User: A lone aspartate sits among the largely nonpolar residues of this site on an SH3 domain-containing protein from Sphingomonadales. What suits an antibody Fv to it?

Target: MRLADRVFAPHYAAPVLMVVSRATALRAARESDSDVRTGLVPGDVFEVFELAGGNAWGKAPGCGLVGYLDETALVRASS

Starting Fv: VH: QVQLQQPGAELVKPGASVKLSCKASGYTSNLYSMNWVKQRPGQGLEWIGNIIPILDMINYNERFKSKATLTVDTSSSTAYMQLSSLTSDDSAVYYCARLDLIDQALDYWGQGTLVTVSA VL: EIVMTQAAPSVPVTPGESVSISCRSSKSLLLSSGYARLYWFLQRPGQSPQLLIYRLSNRYSGVPDRFSGSGSGTAFTLRISRVEAEDVGVYYCLQGTDTPYTFGAGTKLELK

Here is the predicted structure of the unmutated complex.
């Protein structure tokens, strides 16, 4: 799912809250074999800045870390 | 401020079932888990399980998996726990407790429902 | 299942003293980020548990600053400086890292 369908503009890329639905790794880079910064568990909230290439780029507010995780491990926070 | 309302007491017969309610009121969000906790008189706390409505996820403590059934009605902001095949070991206070998924605080507790199982 | 152990069932205290309540886990509660989902609660007689500390060391809103949480790995401590009469009750630790979530057996704080 795309967070935005328009050309990039920094101020409109506001984060979207999502919830981790299965255990997953928050990684340092887009590559699936990049260093793991932390594990996330079901129920953790993730602030998504960008969804691209099968990854979510964002911030885990509970621990303050930024990184990449598998976007299929996320569910939208509200509809 | 969030408040969790539980009935004060339930008197039930052995072998019956009871469905305990936990109604949330005040300012609330859908980013929560609702947890259920058992406390026998004069004893400690046991976690029964929780429900995370946004994920359609229910987690049970294995010790309670055949005893408790957790559900939620999001339209009425009410969580339920059904206890089946009641015995005297089920006589206890049952709390609901709400965990905020954003900060992980387990901060709002109901006043508890005293379940008494007697012949 | 992670077992949480509070070795002391009760601790007598004189008002104004400082006290520490210990809790140990059977498995490390640290995430790779270096913090644990460890909670401390106070239950006063006839009341629901009330949250004091969440995620290891975060003091909940309205909790006096004489309460503090610390620890790492498998050993955790709730410190209460300058104990007051209102602090009497049973203190429970809880781990919320792995399901099932598990409580310690509780430590009763009693006035001498």
């Amino acid at each position: 799912m795309r967070l935005a369908d328009r050309v990039f503009a920094p101020h409109y890329a506001a984060p979207v809250l999502m919830v981790v639905s299965r255990a997953t790794a928050l990684r340092a880079a887009r590559e699936s074999d990049s260093d793991v910064r932390t594990g996330l568990v079901p129920g953790d909230v993730f602030e998504v800045f960008e969804l691209a290439g099968g990854n979510a780029w964002g911030k885990a507010p509970g621990c303050g870390l930024v990184g990449y995780l598998d976007e299929t491990a996320l569910v939208r926070a509200s509809s | 401020q969030v408040q969790l309302q539980q009935p004060g007491a339930e008197l039930v017969k052995p072998g019956a079932s009871v469905k305990l309610s936990c109604k949330a009121s005040g300012y609330t969000s859908n980013l929560y888990s609702m947890n259920w906790v058992k406390q026998r008189p004069g004893q400690g706390l046991e976690w029964i399980g929780n429900i995370i409505p946004i994920l359609d996820m229910i987690n049970y403590n294995e010790r309670f998996k055949s005893k408790a059934t957790l559900t939620v009605d999001t339209s009425s902001s009410t969580a339920y726990m059904q206890l089946s095949s009641l015995t005297s070991d089920d006589s206890a206070v049952y709390y609901c407790a709400r965990l905020d998924l954003i900060d992980q605080a387990l901060d709002y507790w109901g006043q508890g429902t005293l379940v008494t199982v007697s012949a | 299942e992670i077992v949480m152990t509070q070795a002391a069932p009760s601790v007598p205290v004189t008002p104004g003293e400082s006290v520490s309540i210990s809790c140990r886990s059977s498995k490390s509660l640290l995430l790779s980020s270096g913090y644990a989902r460890l909670y401390w609660f106070l239950q006063r007689p006839g009341q629901s548990p009330q949250l004091l500390i969440y995620r290891l060391s975060n003091r909940y809103s309205g909790v006096p600053d004489r309460f503090s949480g610390s620890g790492s790995g498998t050993a955790f401590t709730l410190r209460i400086s300058r104990v007051e009469a209102e602090d009497v009750g049973v203190y429970y630790c809880l781990q919320g890292t792995d399901t099932p979530y598990t409580f310690g057996a509780g430590t009763k704080l009693e006035l001498k």

Reply: All structures here are computed, and every effect on binding is predicted rather than measured. Numbering is sequential along each chain, and contact partners belong to the target unless given a chain name. Initially, light-chain Arg37 forms a salt bridge with that aspartate, Asp44.

User: What does heavy-chain L55A + L101A + light-chain Y35R do?

Reply: Heavy-chain Leu55 covers Val19, Val20, Ser21 and Pro42, heavy-chain Leu101 meets Gly43, and light-chain Tyr35 lies against Gly62 and Cys63. The modelled interface deteriorates. The pose shifts, the arginine reaches Cys63 and Leu65, and the alanines retain little beyond Val19, probably burying less nonpolar surface.

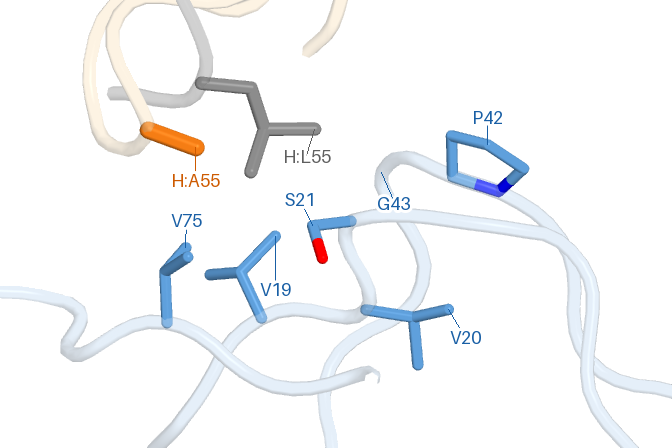
Heavy-chain L55A, old side chain gray and new orange, with target Val19, Ser21 and Pro42 in blue. Only one of the repeated predictions is pictured each time, with dashes for its possible hydrogen bonds; only those that persist from model to model count as bonds in the text.

User: And heavy-chain I54F + light-chain S32R + Y35F?

Reply: The isoleucine contacts Val19 and Ala77, the serine hydrogen-bonds to target Arg37's backbone, and the tyrosine covers Gly62 and Cys63. Predicted affinity is far lower. No reliable pose emerges, so contacts cannot explain why.

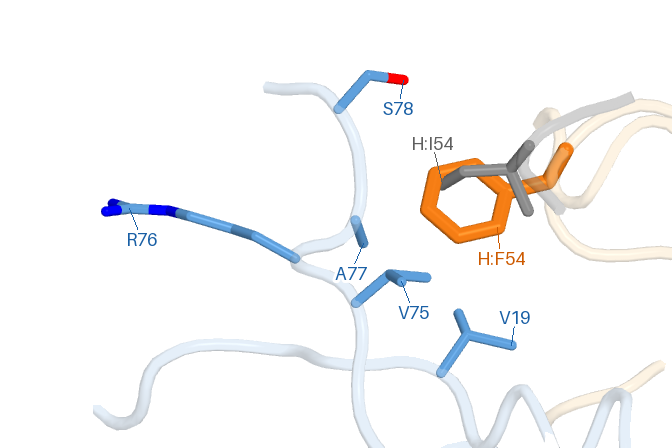
Heavy-chain I54F with target Val19 and Ala77.

User: What about light-chain L31E + S32A + R55H?

Reply: The leucine grazes Thr38 and Gly39, while the serine and arginine bond to the backbones of target Arg37 and Gly62, respectively. This comes out ahead in the prediction and becomes the current lead. Alanine gives up its bond, histidine keeps Gly62, and glutamate settles against Thr38. Heavy-chain Ile102 gains Val45 and light-chain Ser33 gains Leu65, suggesting a closer overall fit.

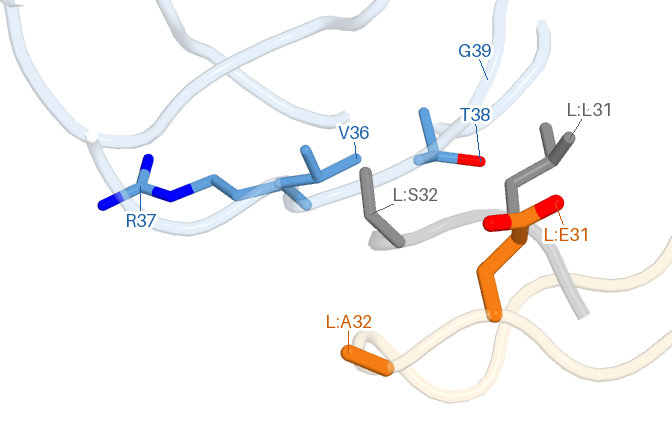
Light-chain S32A + L31E with target Arg37 and Thr38, the old binder overlaid on the new pose.

User: Heavy-chain L31F + M57K + light-chain S33Y?

Reply: The leucine brushes Val19 and Ala77, the methionine meets Pro42, and the serine contacts Leu65 and target Arg37's backbone. The calculation disfavors this round. Phenylalanine spans Leu17, Val19, Val45 and Ala77, and the others keep their partners, so the contacts leave the loss unexplained.

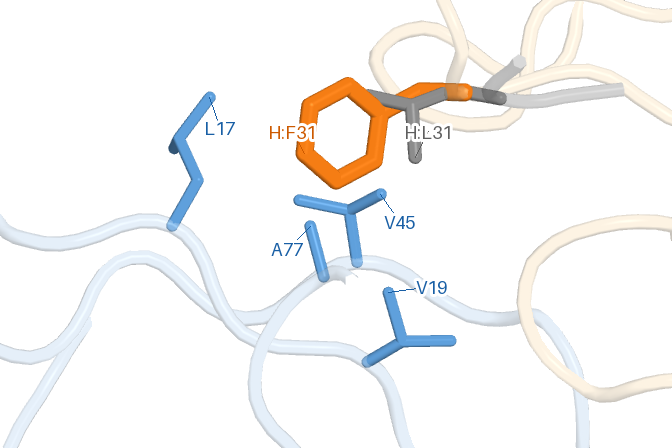
Heavy-chain L31F with target Leu17, Val19, Val45 and Ala77.

User: How does heavy-chain L101I + light-chain S33A + R37S fare?

Reply: The leucine rests on Gly43, and the serine on target Arg37 and Leu65. Light-chain Arg37 holds Asp44, Val41 and the Gly39 backbone. The variant falls far behind in the prediction. Its placement is uncertain, but serine cannot supply the salt bridge.

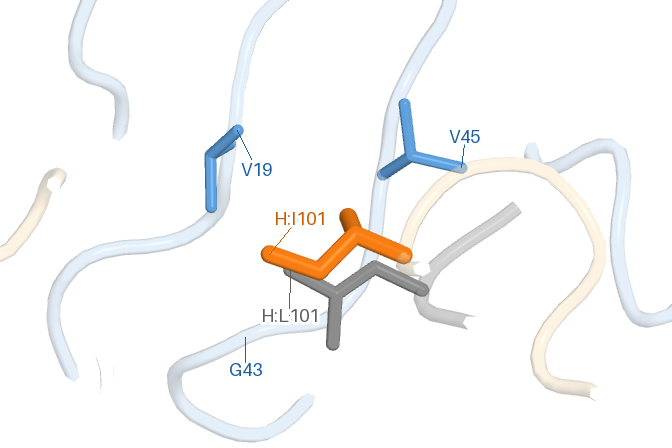
Heavy-chain L101I with target Gly43 and Val45.

User: And heavy-chain L55Y + light-chain A32L + R37D?

Reply: The leucine covers Val19, Ser21 and Pro42, the alanine skims target Val36 and Arg37, and the arginine pairs with Asp44. Predicted affinity drops sharply, with no dependable pose. An aspartate facing Asp44 would plausibly repel it.

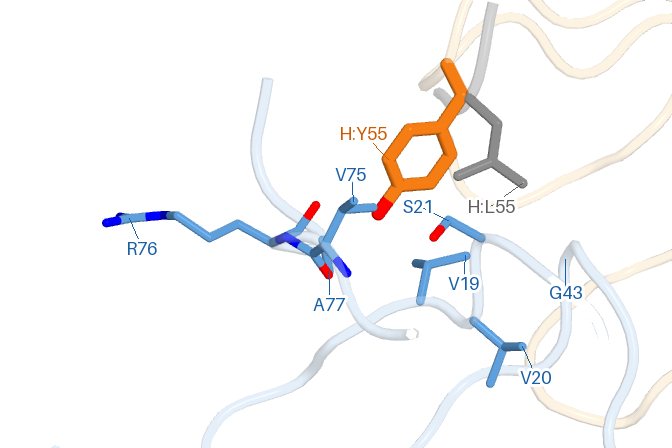
Heavy-chain L55Y overlaid on the earlier pose, with target Val19 and Ser21.

User: What happens with heavy-chain I52T + I102P + light-chain S33T?

Reply: Heavy-chain Ile52 grazes Pro42 and Gly43, while heavy-chain Ile102 contacts Val45 and Pro61 and bonds backbone to backbone with Gly62. The serine meets target Arg37 and Leu65. The modelled interface deteriorates badly. In a shifted pose, light-chain Thr33 still holds target Arg37, but proline keeps only Pro61 and heavy-chain Leu101 loses Gly43. Proline, rigid and lacking an amide hydrogen, may distort CDR-H3.

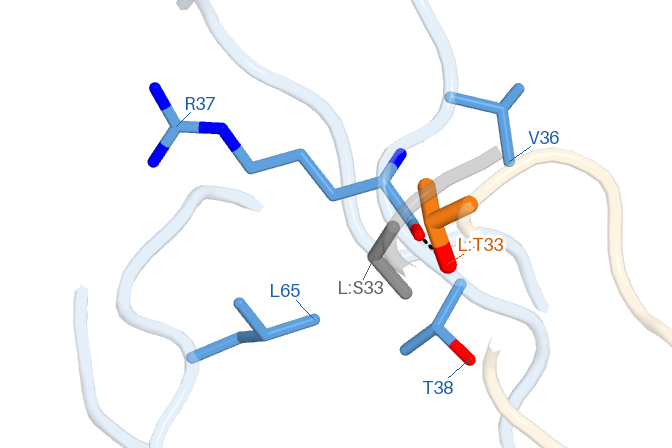
Light-chain S33T with target Arg37 and Leu65.

User: Heavy-chain N30T + I54A + light-chain R37K?

Reply: The asparagine skims the target's tail, the isoleucine covers Val19 and Ala77, and the arginine engages Gly39, Val41 and Asp44. This is strongly disfavored by the calculation. Threonine gains Ser78 and Ser79, but alanine hardly reaches Val19, lysine keeps only Asp44, and heavy-chain Ile102 loses Val45. Preserving the charge is apparently not enough here.

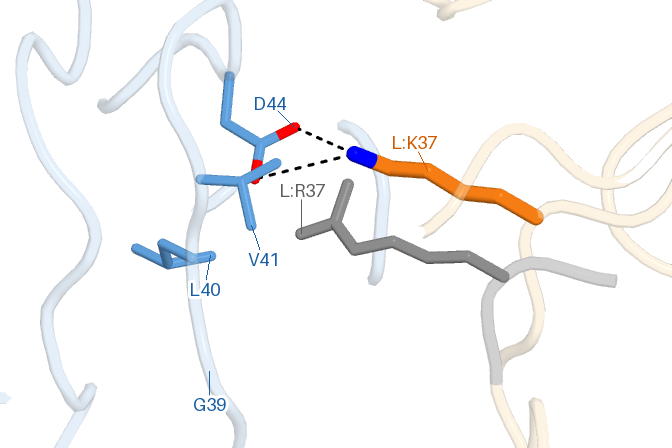
Light-chain R37K with target Gly39, Val41 and Asp44.

User: What about heavy-chain I54Y + light-chain Y35I + R37V?

Reply: The isoleucine meets Val19 and Ala77, the tyrosine Cys63, and the arginine Gly39, Val41 and Asp44. Predicted affinity is much lower. No pose is trustworthy, though leaving Asp44 without its partner is a likely cost.

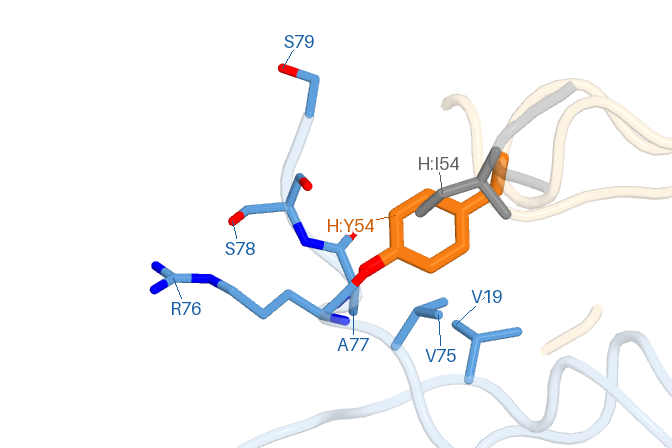
Heavy-chain I54Y overlaid on the earlier pose, with target Val19 and Ala77.

User: And heavy-chain N30K + I52A + I102L?

Reply: The first two touch the target only lightly, whereas heavy-chain Ile102 holds Val45, Pro61 and Gly62. This round comes out far behind in the prediction. Lysine grazes Ser79, alanine loses contact, and leucine keeps the nonpolar partners without the Gly62 backbone bond, which may matter.

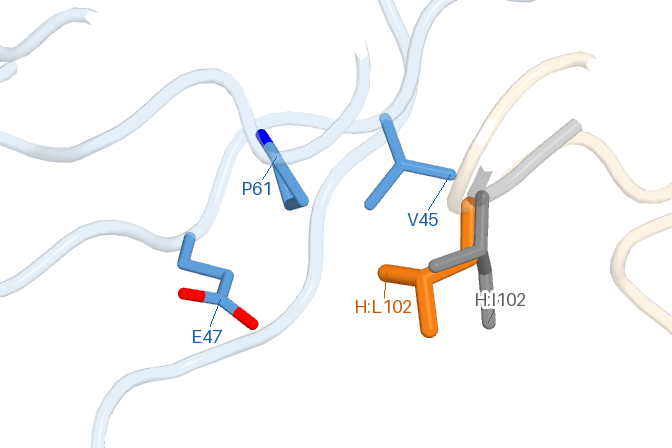
Heavy-chain I102L with target Val45 and Pro61.

User: Heavy-chain I102F + light-chain E31M + Y35R?

Reply: The isoleucine has those same partners, the glutamate meets Thr38, and the tyrosine Cys63. The modelled interface deteriorates. Phenylalanine keeps Val45 and Pro61 but loses the Gly62 bond, and methionine leaves Thr38. Arginine's new bond to Gly62 seemingly fails to compensate.

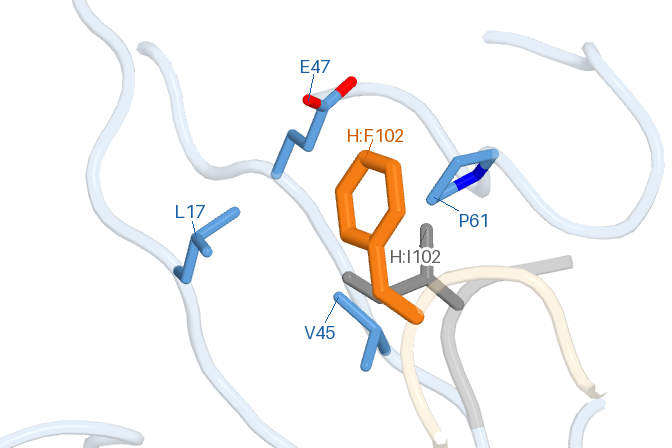
Heavy-chain I102F with target Val45 and Pro61.

User: What does heavy-chain N30T + I54R + light-chain A32V do?

Reply: The asparagine brushes the tail, the isoleucine covers Val19 and Ala77, and the alanine skims target Val36 and Arg37. Predicted affinity is essentially unchanged, so the current lead stays. The new arginine bonds to the Arg76 and Ala77 backbones and valine meets target Arg37, perhaps offsetting the lost Val19 contact.

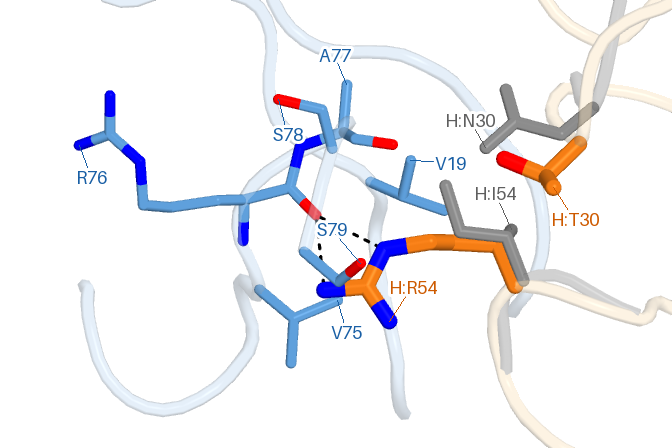
Heavy-chain I54R + N30T with target Val19, Arg76 and Ala77.

User: And heavy-chain L55N + L101G + D103Y?

Reply: The first leucine covers Val19, Ser21 and Pro42, the second Gly43, and the aspartate has no stable partner. The calculation heavily disfavors these changes. Asparagine moves to Val75, glycine bonds to Val45's backbone, and tyrosine grazes Pro61 and Gly62. Losing both leucines probably sacrifices hydrophobic burial.

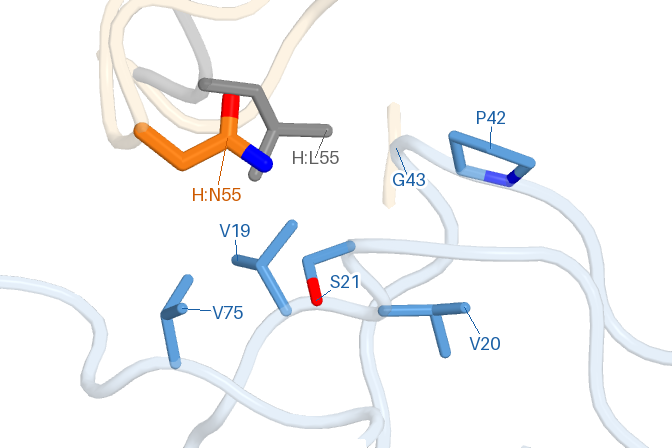
Heavy-chain L55N with target Val19, Pro42 and Val75.

User: Light-chain H55K + N58T + D98Q?

Reply: Only the histidine has a lasting contact, a bond to Gly62's backbone. The modelled interface improves, making this the current lead. Lysine keeps that bond and the other two stay clear, while heavy-chain Gln104 gains Gly62 and light-chain Ser33 loses Leu65. Added positive charge might help, but no single change can be credited.

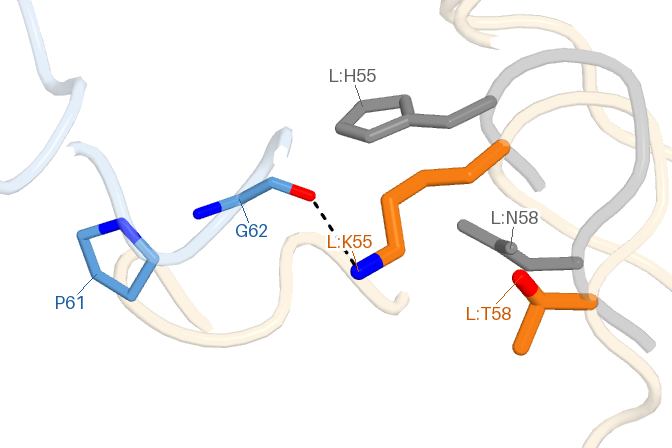
Light-chain H55K + N58T with target Pro61 and Gly62.

User: How about light-chain A32Q + Y35H + R37S?

Reply: The alanine brushes target Arg37, Thr38 and Leu65, the tyrosine covers Gly62 and Cys63, and the arginine pairs with Asp44. Predicted affinity is far lower. The pose is unresolved, with the missing salt bridge again a suspect.

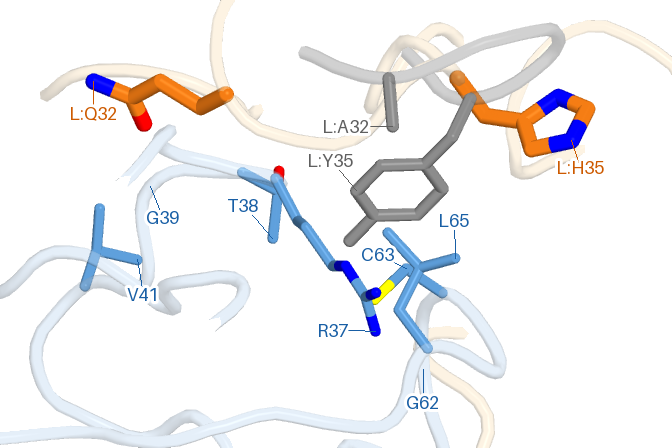
Light-chain A32Q + Y35H overlaid on the earlier pose, with target Thr38, Gly62 and Cys63.

User: Heavy-chain N30I + light-chain E31H + T97W?

Reply: The asparagine bonds to Ala77's backbone, the glutamate's backbone bonds to Thr38, and the threonine grazes Val41. This comes out behind in the prediction. Histidine meets Thr38 and bonds to Gly39, tryptophan covers Gly39 and Val41, and isoleucine detaches. The two lost bonds may outweigh the gains.

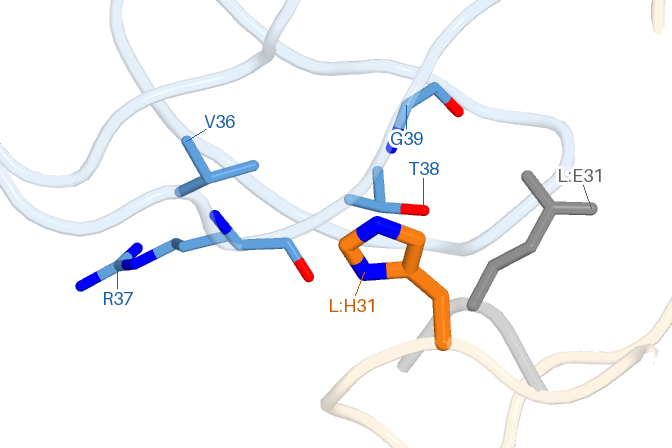
Light-chain E31H with target Thr38 and Gly39.

User: And heavy-chain I54V + I58V + light-chain S33K?

Reply: Only heavy-chain Ile54 consistently touches the target, at Val19 and Ala77. The calculation favors this variant, which becomes the current lead. Heavy-chain Val54 keeps Val19, the other two remain unengaged, and heavy-chain Gln104 loses a bond to Asp44. These contacts do not explain the gain.

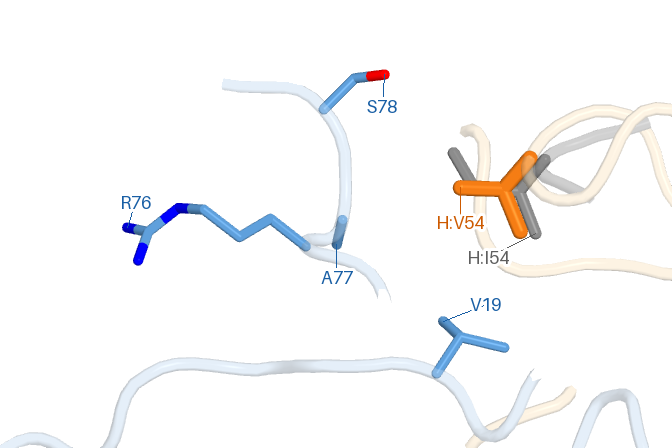
Heavy-chain I54V with target Val19 and Ala77.

User: What about light-chain E31D + Y35N + R37K?

Reply: The glutamate holds Thr38, the tyrosine Gly62 and Cys63, and the arginine Asp44. The modelled interface deteriorates severely. Lysine preserves the salt bridge, but aspartate and asparagine merely skim Gly62 and Cys63, and heavy-chain Ile102 loses Val45 and Pro61. CDR-L1 may help seat CDR-H3.

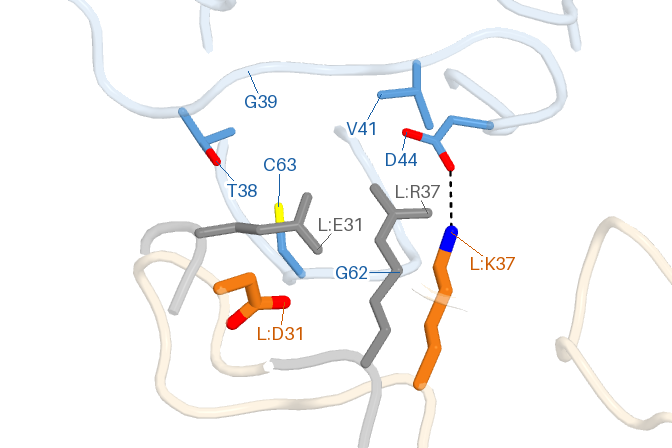
Light-chain E31D + R37K with target Thr38, Asp44 and Gly62.

User: Which design is best overall?

Reply: The one carrying heavy-chain I54V + I58V and light-chain L31E + S32A + S33K + R55K + N58T + D98Q. It comes out far ahead of the start in the prediction, with a confidently modelled interface.

Final Fv: VH: QVQLQQPGAELVKPGASVKLSCKASGYTSNLYSMNWVKQRPGQGLEWIGNIIPVLDMVNYNERFKSKATLTVDTSSSTAYMQLSSLTSDDSAVYYCARLDLIDQALDYWGQGTLVTVSA VL: EIVMTQAAPSVPVTPGESVSISCRSSKSLLEAKGYARLYWFLQRPGQSPQLLIYKLSTRYSGVPDRFSGSGSGTAFTLRISRVEAEDVGVYYCLQGTQTPYTFGAGTKLELK

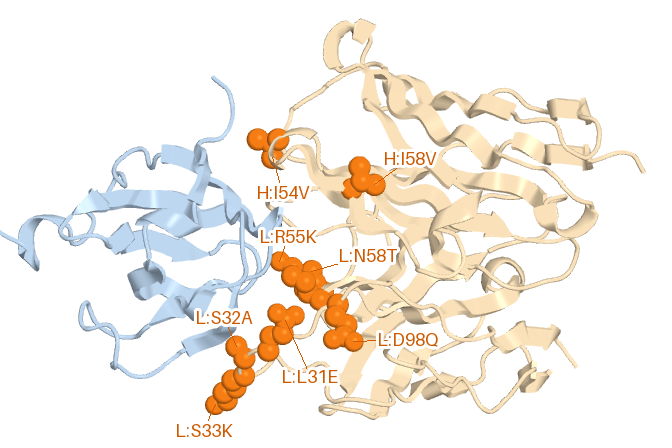
The final complex, target pale blue and binder pale orange, with side chains that differ from the start as orange spheres.

User: So what does this target want?

Reply: Changes always come in groups, so each preference is an inference. Most consistently, the predictions favor light-chain Arg37 opposite Asp44: every round replacing it falls far behind, even with lysine.

They also favor aliphatic side chains on the nonpolar surface: heavy-chain Leu55 on Val19 and Pro42, heavy-chain Leu101 on Gly43, and heavy-chain Ile102 on Val45 and Pro61. Alongside these, they favor light-chain Tyr35 over Gly62 and Cys63, light-chain Glu31 beside Thr38, and a hydrogen-bond donor such as light-chain Lys55 for Gly62's backbone.

Heavy-chain position 54 accepts valine, isoleucine or apparently arginine, while variants with aromatics or alanine there are disfavored. The predictions also argue against trimming those two leucines, disturbing the CDR-H3 backbone, or adding bulk merely to touch more of the target.